The target is a GAF domain-containing protein from Cymbomonas tetramitiformis.

Target sequence: MTSSLESPFDPILIEVMSAETPSLSVDEVQSMYEYQVPIVAEGGACSRKKEMAAEPYCLADSLGLGKDYEALATHPQTARIWCLGKIMKLLAEEISAEWVGVYRSVDLGSGPVLLKEAYVGRPSRAEFPLTKEFAENSNNSTVGLTGKAILVENTYTYAGPYYMCDQDVQSEYCTPIIDESSGAVLGIIDAEAFRPEHFTTEFRARIDKVCAGIASSGLLRPVD

Starting minibinder: MSRRERRREFFASVMDEILEFLLERQEDDPDYADGRVDEREIRRYIERRAREEGFDLGSEALRRRYVRFGKNSFRQIVADLRRRR

Predicted starting complex, target first:
Amino acid sequence: MTSSLESPFDPILIEVMSAETPSLSVDEVQSMYEYQVPIVAEGGACSRKKEMAAEPYCLADSLGLGKDYEALATHPQTARIWCLGKIMKLLAEEISAEWVGVYRSVDLGSGPVLLKEAYVGRPSRAEFPLTKEFAENSNNSTVGLTGKAILVENTYTYAGPYYMCDQDVQSEYCTPIIDESSGAVLGIIDAEAFRPEHFTTEFRARIDKVCAGIASSGLLRPVD
Amino acid sequence: MSRRERRREFFASVMDEILEFLLERQEDDPDYADGRVDEREIRRYIERRAREEGFDLGSEALRRRYVRFGKNSFRQIVADLRRRR
């Protein structure tokens, strides 16, 4: 049994889960569902010039919701994604990370992917295929397939495979969100910083606890 | 203290209380987590505690979120404990 001195309820999760979803304008809802992404080169790598795709990625389309953002303002998926966004913002601030994002493991019709549902920071690709082939060059996909966290202390000296889309990133921590009953990976958090060795033992423990909180929150599970 | 801070403190306290009584039931009935957890019981507990404190629980959507959060947290913990055995 967990001691009463060590609550399993993370303060970020309590803060976000206890808050009313605000009345969102059409523009705010659209901004949650549509975001800029870089052009992805042959083989899955980002363009060296960091060029952006002509059209934003549309999460609402991927989720099968359509683009009636006025109607979506009260949709349960909007509340869910809003909560994930608030968690990412609070986590990024607490650990001073330049990029933090949460991906849900989901099959959109062509096989499982990690789908970016909320993030703070610069544009990055929306989907990571959950295949062994793609994972050979992607820490996100590797964590999504194995359920084992990966720490990159220094992106320029790291010997393993690393999917680099932003040359300013110098360290990364990628860690899974796990359903304890099945062992399934519900999703991941990826955190990135513009300095090496940013993700100390303390920061990694903080991120891991937020992952456990998200797993318990129901935010990455089917909506009733 | 602000209204938001009071809300946060209330829910932190109540979520710990909910987890505690669900774990006591699990100790008394090892199959309790496997589908016998009644969300209405959790909801009644939260509502009673809110009345005792004179606290406004907010919208129906928010209330359902707390109930699900408590239930899911309980089940995650039981599952983790079972795997360690």

Every structure and effect described here comes from computer prediction, not measurement.

The first step makes R8→K and L62→Q in the binder. R8 forms a salt bridge with the target's E15, while L62 rests against target S18, A19 and E20. With these substitutions, the binder is predicted to grip better, and it becomes the template, the best design so far and the base for further changes. K8 keeps the bridge and reaches target I14, Q62 hydrogen-bonds to the backbone of target A19, and binder R3 and R7 pair with target E20. Glutamine may suit this polar loop, though neither substitution is tested alone.

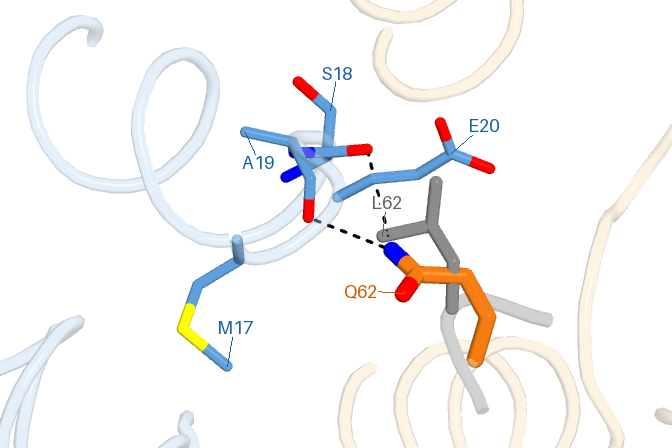
L62→Q, with the old side chain gray, the new one orange and target M17, S18, A19 and E20 blue. Only one of the repeated predictions is pictured each time, with dashes for its possible hydrogen bonds; the description keeps to bonds found in a majority of the models.

Next come Q76→D and R83→Y in the binder's third helix. Q76 hydrogen-bonds to the target backbone at I178 and E180, and R83 pairs with that same glutamate. For this variant, predicted binding deteriorates, so the template stays. Those bonds disappear, and D76, despite bonding to target S216, sits near the acidic target D179. Repulsion and the lost bonds could both contribute.

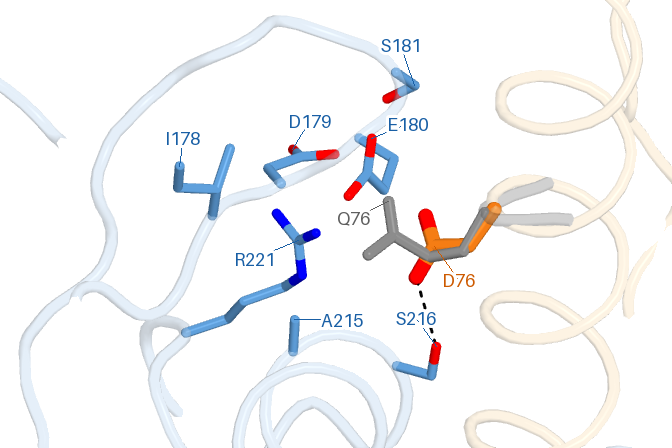
Q76→D beside target I178, D179, E180 and S216.

Three changes are made to the binder: A12→V, R65→L and N72→T. The old residues touch, respectively, the target's I14, its backbone at M17 and A19, and its S216. The computed outcome is essentially no change, and none is kept. V12 still meets target I14, L65 shifts to target A79 and R80, and T72 spreads across target S216 to G218. New packing may offset the arginine's lost hydrogen bonds.

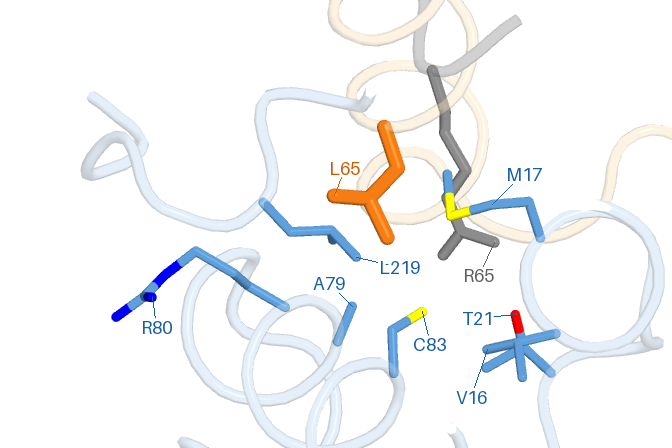
R65→L among target M17, T21, A79 and R80.

The following step tries E20→Y, R68→K and A79→I. Binder E20 lies against target M1 and T2, R68 grazes target S216 and D224, and binder A79 sits on target E180 and S181. Once these are in place, the modelled binder holds more loosely, and the template stands. I79 keeps the alanine's partners and K68 remains peripheral, but Y20 finds no lasting contact and binder R7 loses its salt bridge. No single cause can be assigned.

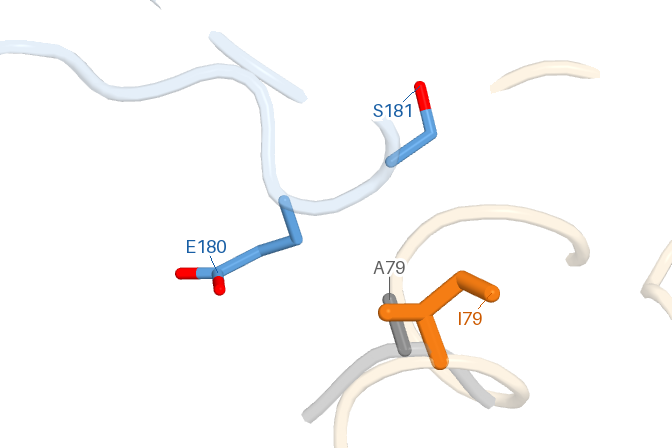
A79→I next to target E180 and S181.

Then come Y66→W and R68→D. Y66 hydrogen-bonds to the backbone of target S18, while R68 lies at the interface's fringe. With both installed, the design is expected to prove a roughly equivalent binder, and it is set aside. W66 still leans on target S18 but bonds to the backbone of neighboring M17, and D68 only brushes target S216. One aromatic hydrogen-bond donor seems able to replace another.

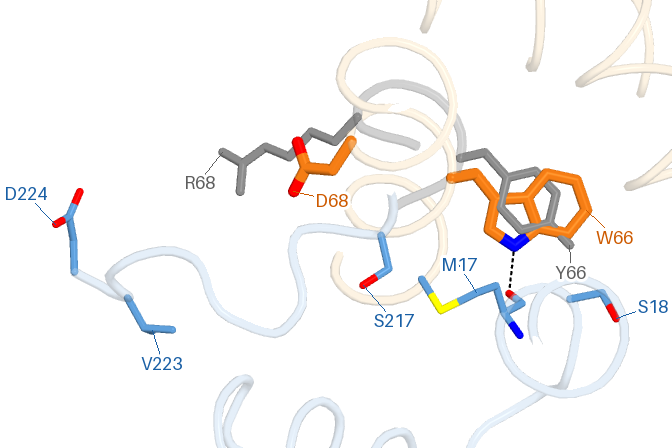
Y66→W and R68→D with target M17, S18 and D224.

Another step combines K8→L, L23→Y and F69→L. K8 contacts target I14 and E15, L23 skims target T2, and F69 nestles against target F9, M17 and S217. With this trio, the predicted grip is far worse, and the template is unchanged. The binder cannot be placed reliably, so its new contacts are unknown. Losing an aromatic ring from a hydrophobic patch is a plausible but untested explanation.

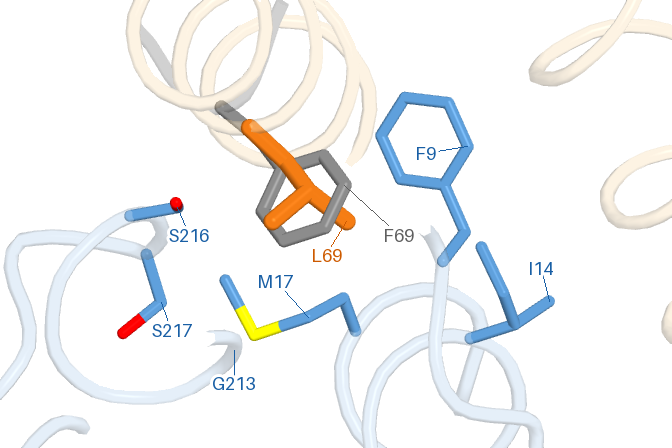
F69→L with target F9, M17 and S217.

Next are E17→A, Q62→D and Q76→D. Binder E17 has no stable partner, whereas Q62 bonds to the target backbone at A19, and Q76 does so at I178 and E180. For this variant, computed binding deteriorates sharply, and nothing carries forward. A17 remains uninvolved, D62 hardly reaches target E20, and D76 again lies near target D179. Placing acids beside two acidic loops probably accounts for the damage.

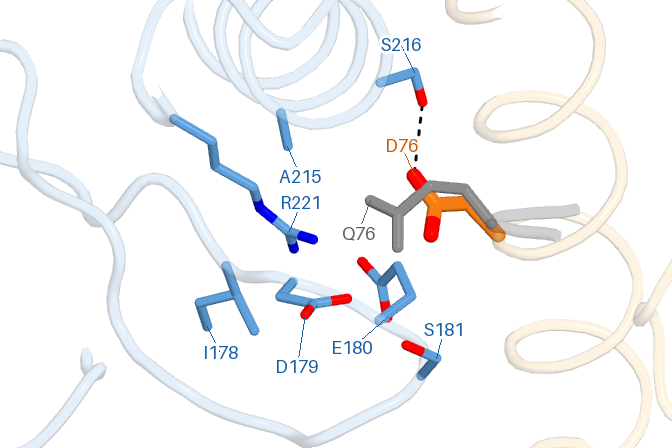
Q76→D with target D179, E180 and S216 nearby.

The binder now receives R4→Q, R68→Y and Q76→T. R4 pairs with target E15, R68 grazes target S216 and D224, and Q76 holds the target backbone at I178 and E180. The predicted outcome is about the same, leaving the template in place. The binder shifts, Q4 and T76 make only glancing contacts, and Y68 lies along target S216 to G218 and bonds to target R221. The tyrosine may compensate for losses elsewhere.

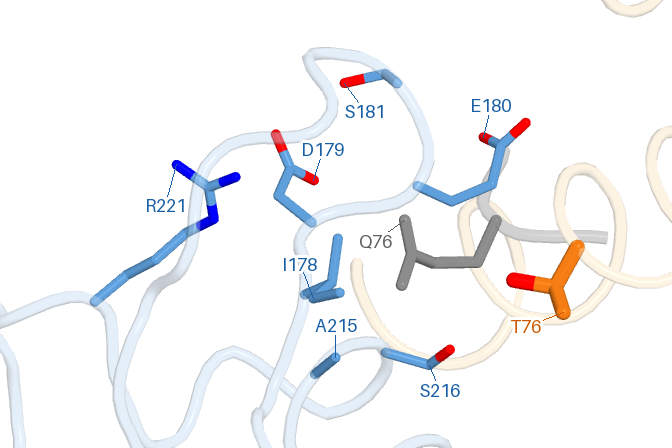
Q76→T near target I178, E180 and S216.

The next combination is E20→R, S73→V and Q76→R. Binder E20 touches target M1 and T2, S73 touches target F9, and Q76 bonds to target I178 and E180. Once these changes are made, the design is predicted to bind more loosely, and it is dropped. R20 loses contact, V73 adds target P8, and R76 redirects its hydrogen bonds to target P8, A212 and S216. Meanwhile, the binder's first helix loses contacts with target S7 and I14, suggesting that the new interactions disturb the wider fit.

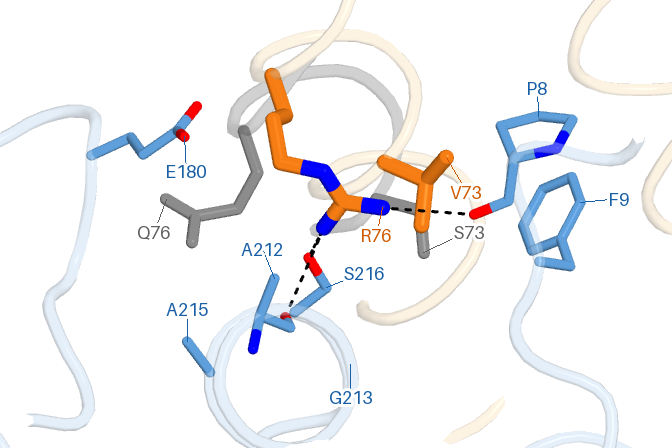
Q76→R and S73→V among target P8, F9, E180, A212 and S216.

Then come D16→E, Y66→W and N72→T. D16 contacts target S7 and F9, Y66 bonds to target S18, and N72 rests on target S216. With these installed, the design is expected to prove a superior binder, and it becomes the template. The longer E16 adds target P8, W66 bonds to the backbone of target M17, and T72 covers target S216 to G218, while binder S73 gains a backbone hydrogen bond to target S216. Both W66 and T72 appeared earlier in neutral combinations, so the gain may reflect E16, the grouping or the absence of their former companions.

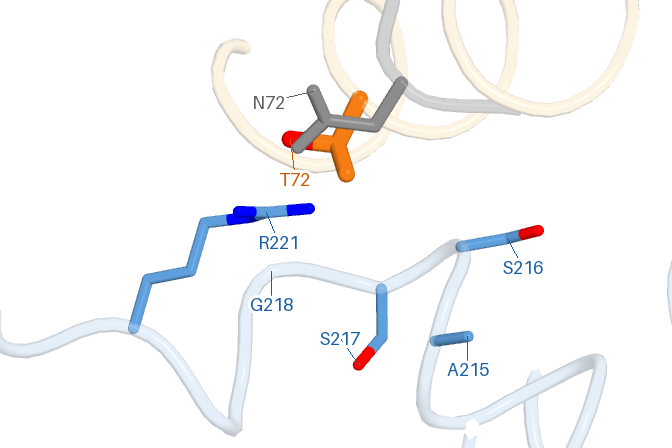
N72→T beside target S216, S217 and G218.

On this template, a step tries R7→K, F11→Y and T72→E. R7 bonds to target S18 and E20, F11 lies against target I14, M17 and S18, and T72 covers target S216 to G218. With these substitutions, the modelled grip is far worse, and they are discarded. K7 only brushes target S18, Y11 loses both hydrophobic partners, and E72 trades some packing for a salt bridge to target R221. Added polarity at binder positions 11 and 72 may spoil the close fit.

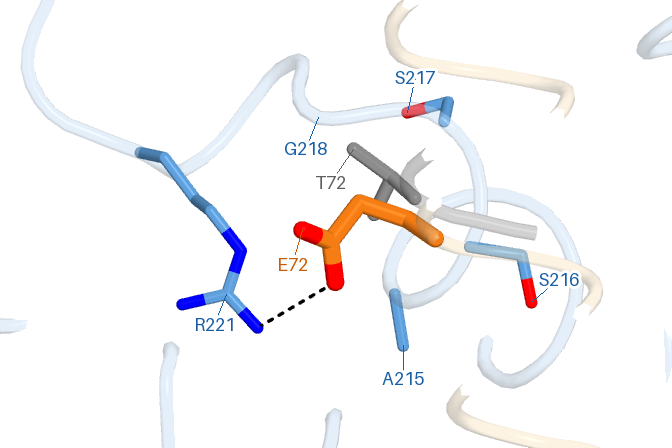
T72→E beside target S216, G218 and R221.

Next, K8→G and R64→D replace binder residues that form salt bridges with target E15 and D224, respectively. For this variant, predicted binding persists about unchanged, and the template stays. Both bridges vanish, with G8 scarcely touching the target and D64 making no lasting contact. These charge pairs may be worth little because water competes for them.

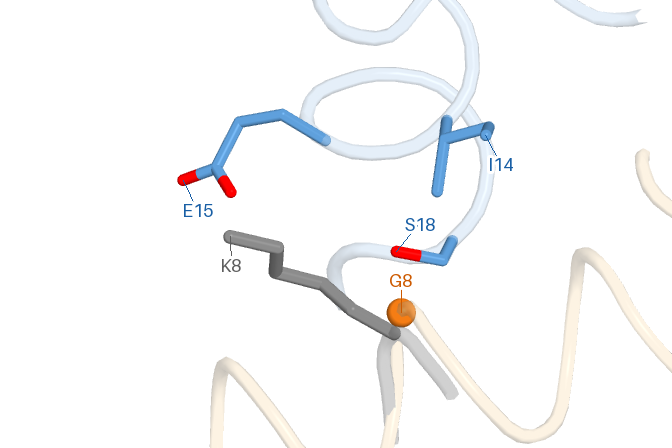
K8→G with target I14, E15 and S18.

Three changes are made to the binder's first helix: R7→N, K8→R and E16→G. R7 engages target S18 and E20, K8 meets target I14 and E15, and E16 spans target S7 to F9. The computed outcome is no real change, and none is retained. R8 preserves the lysine's contacts, while N7 and G16 keep only faint ones. Apparently neither R7 nor E16 is indispensable.

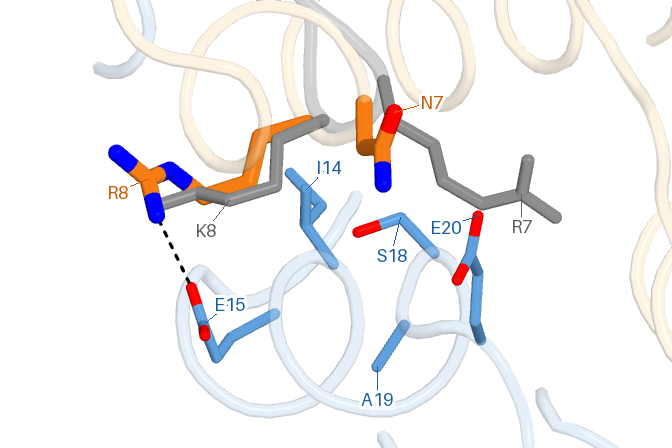
K8→R and R7→N near target I14, E15, S18 and E20.

Another step brings A12→R, L19→V and A79→G. In the binder, A12 touches target I14, L19 covers target P8 and F9, and A79 meets target E180 and S181. Once these are swapped, the design is predicted to bind much as before, so the template holds. R12 still reaches target I14, while the smaller V19 and G79 nearly lose contact. New contacts from binder S73, Q76 and D80 may make up the difference.

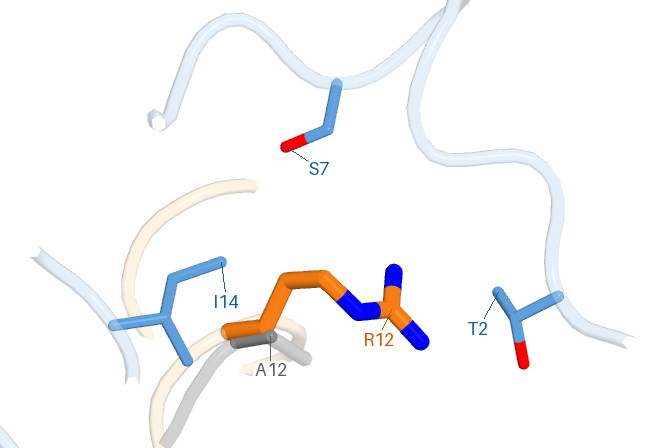
A12→R with target T2, S7 and I14.

Then come R7→H, M15→I and L19→F. R7 bonds to target S18 and E20, M15 rests on target F9, and L19 touches target P8 and F9. With these installed, the design is expected to prove an inferior binder, and it is not kept. H7 hydrogen-bonds to target E20 without a salt bridge, while I15 and F19 both meet target F9. Since a variant lacking R7 was tolerated, a poorer fit of branched or bulky side chains around target F9 is a reasonable guess.

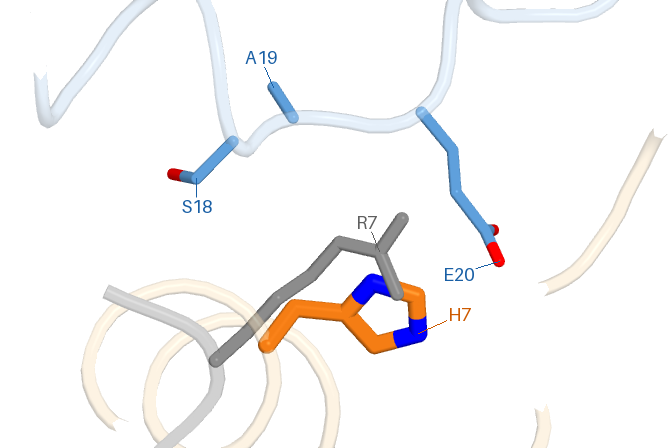
R7→H beside target S18, A19 and E20.

The best design overall carries R8→K, D16→E, L62→Q, Y66→W and N72→T. It is predicted to bind better than the starting design, with a confidently modelled interface.

Final sequence: MSRRERRKEFFASVMEEILEFLLERQEDDPDYADGRVDEREIRRYIERRAREEGFDLGSEAQRRRWVRFGKTSFRQIVADLRRRR

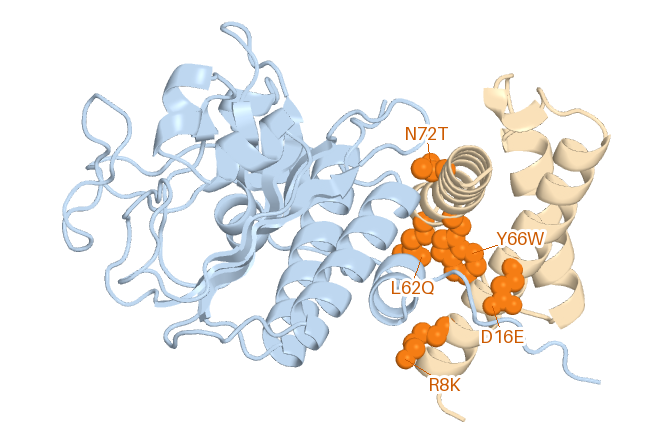
The final complex, with the target pale blue, the binder pale orange and side chains that differ from the start as orange spheres.

The predictions favor a binder that covers the target's F9, I14 and M17 with hydrophobic side chains, here F11, M15 and F69. Every variant altering one of these fares worse, though always alongside other substitutions. Around that core, the favored design offers hydrogen-bond donors to the target backbone through R65, W66 and Q76, a compact T72 against target S216 to G218, and a neutral, polar Q62 beside target E20.

The salt bridges from binder positions 4, 7, 8 and 64 look more negotiable, as each can be lost in some combination without a predicted penalty. The changes to avoid, on this computed evidence, are a charge of either sign at binder position 76, acids at 62 or 72, and smaller or more polar replacements for the binder's F11 and F69.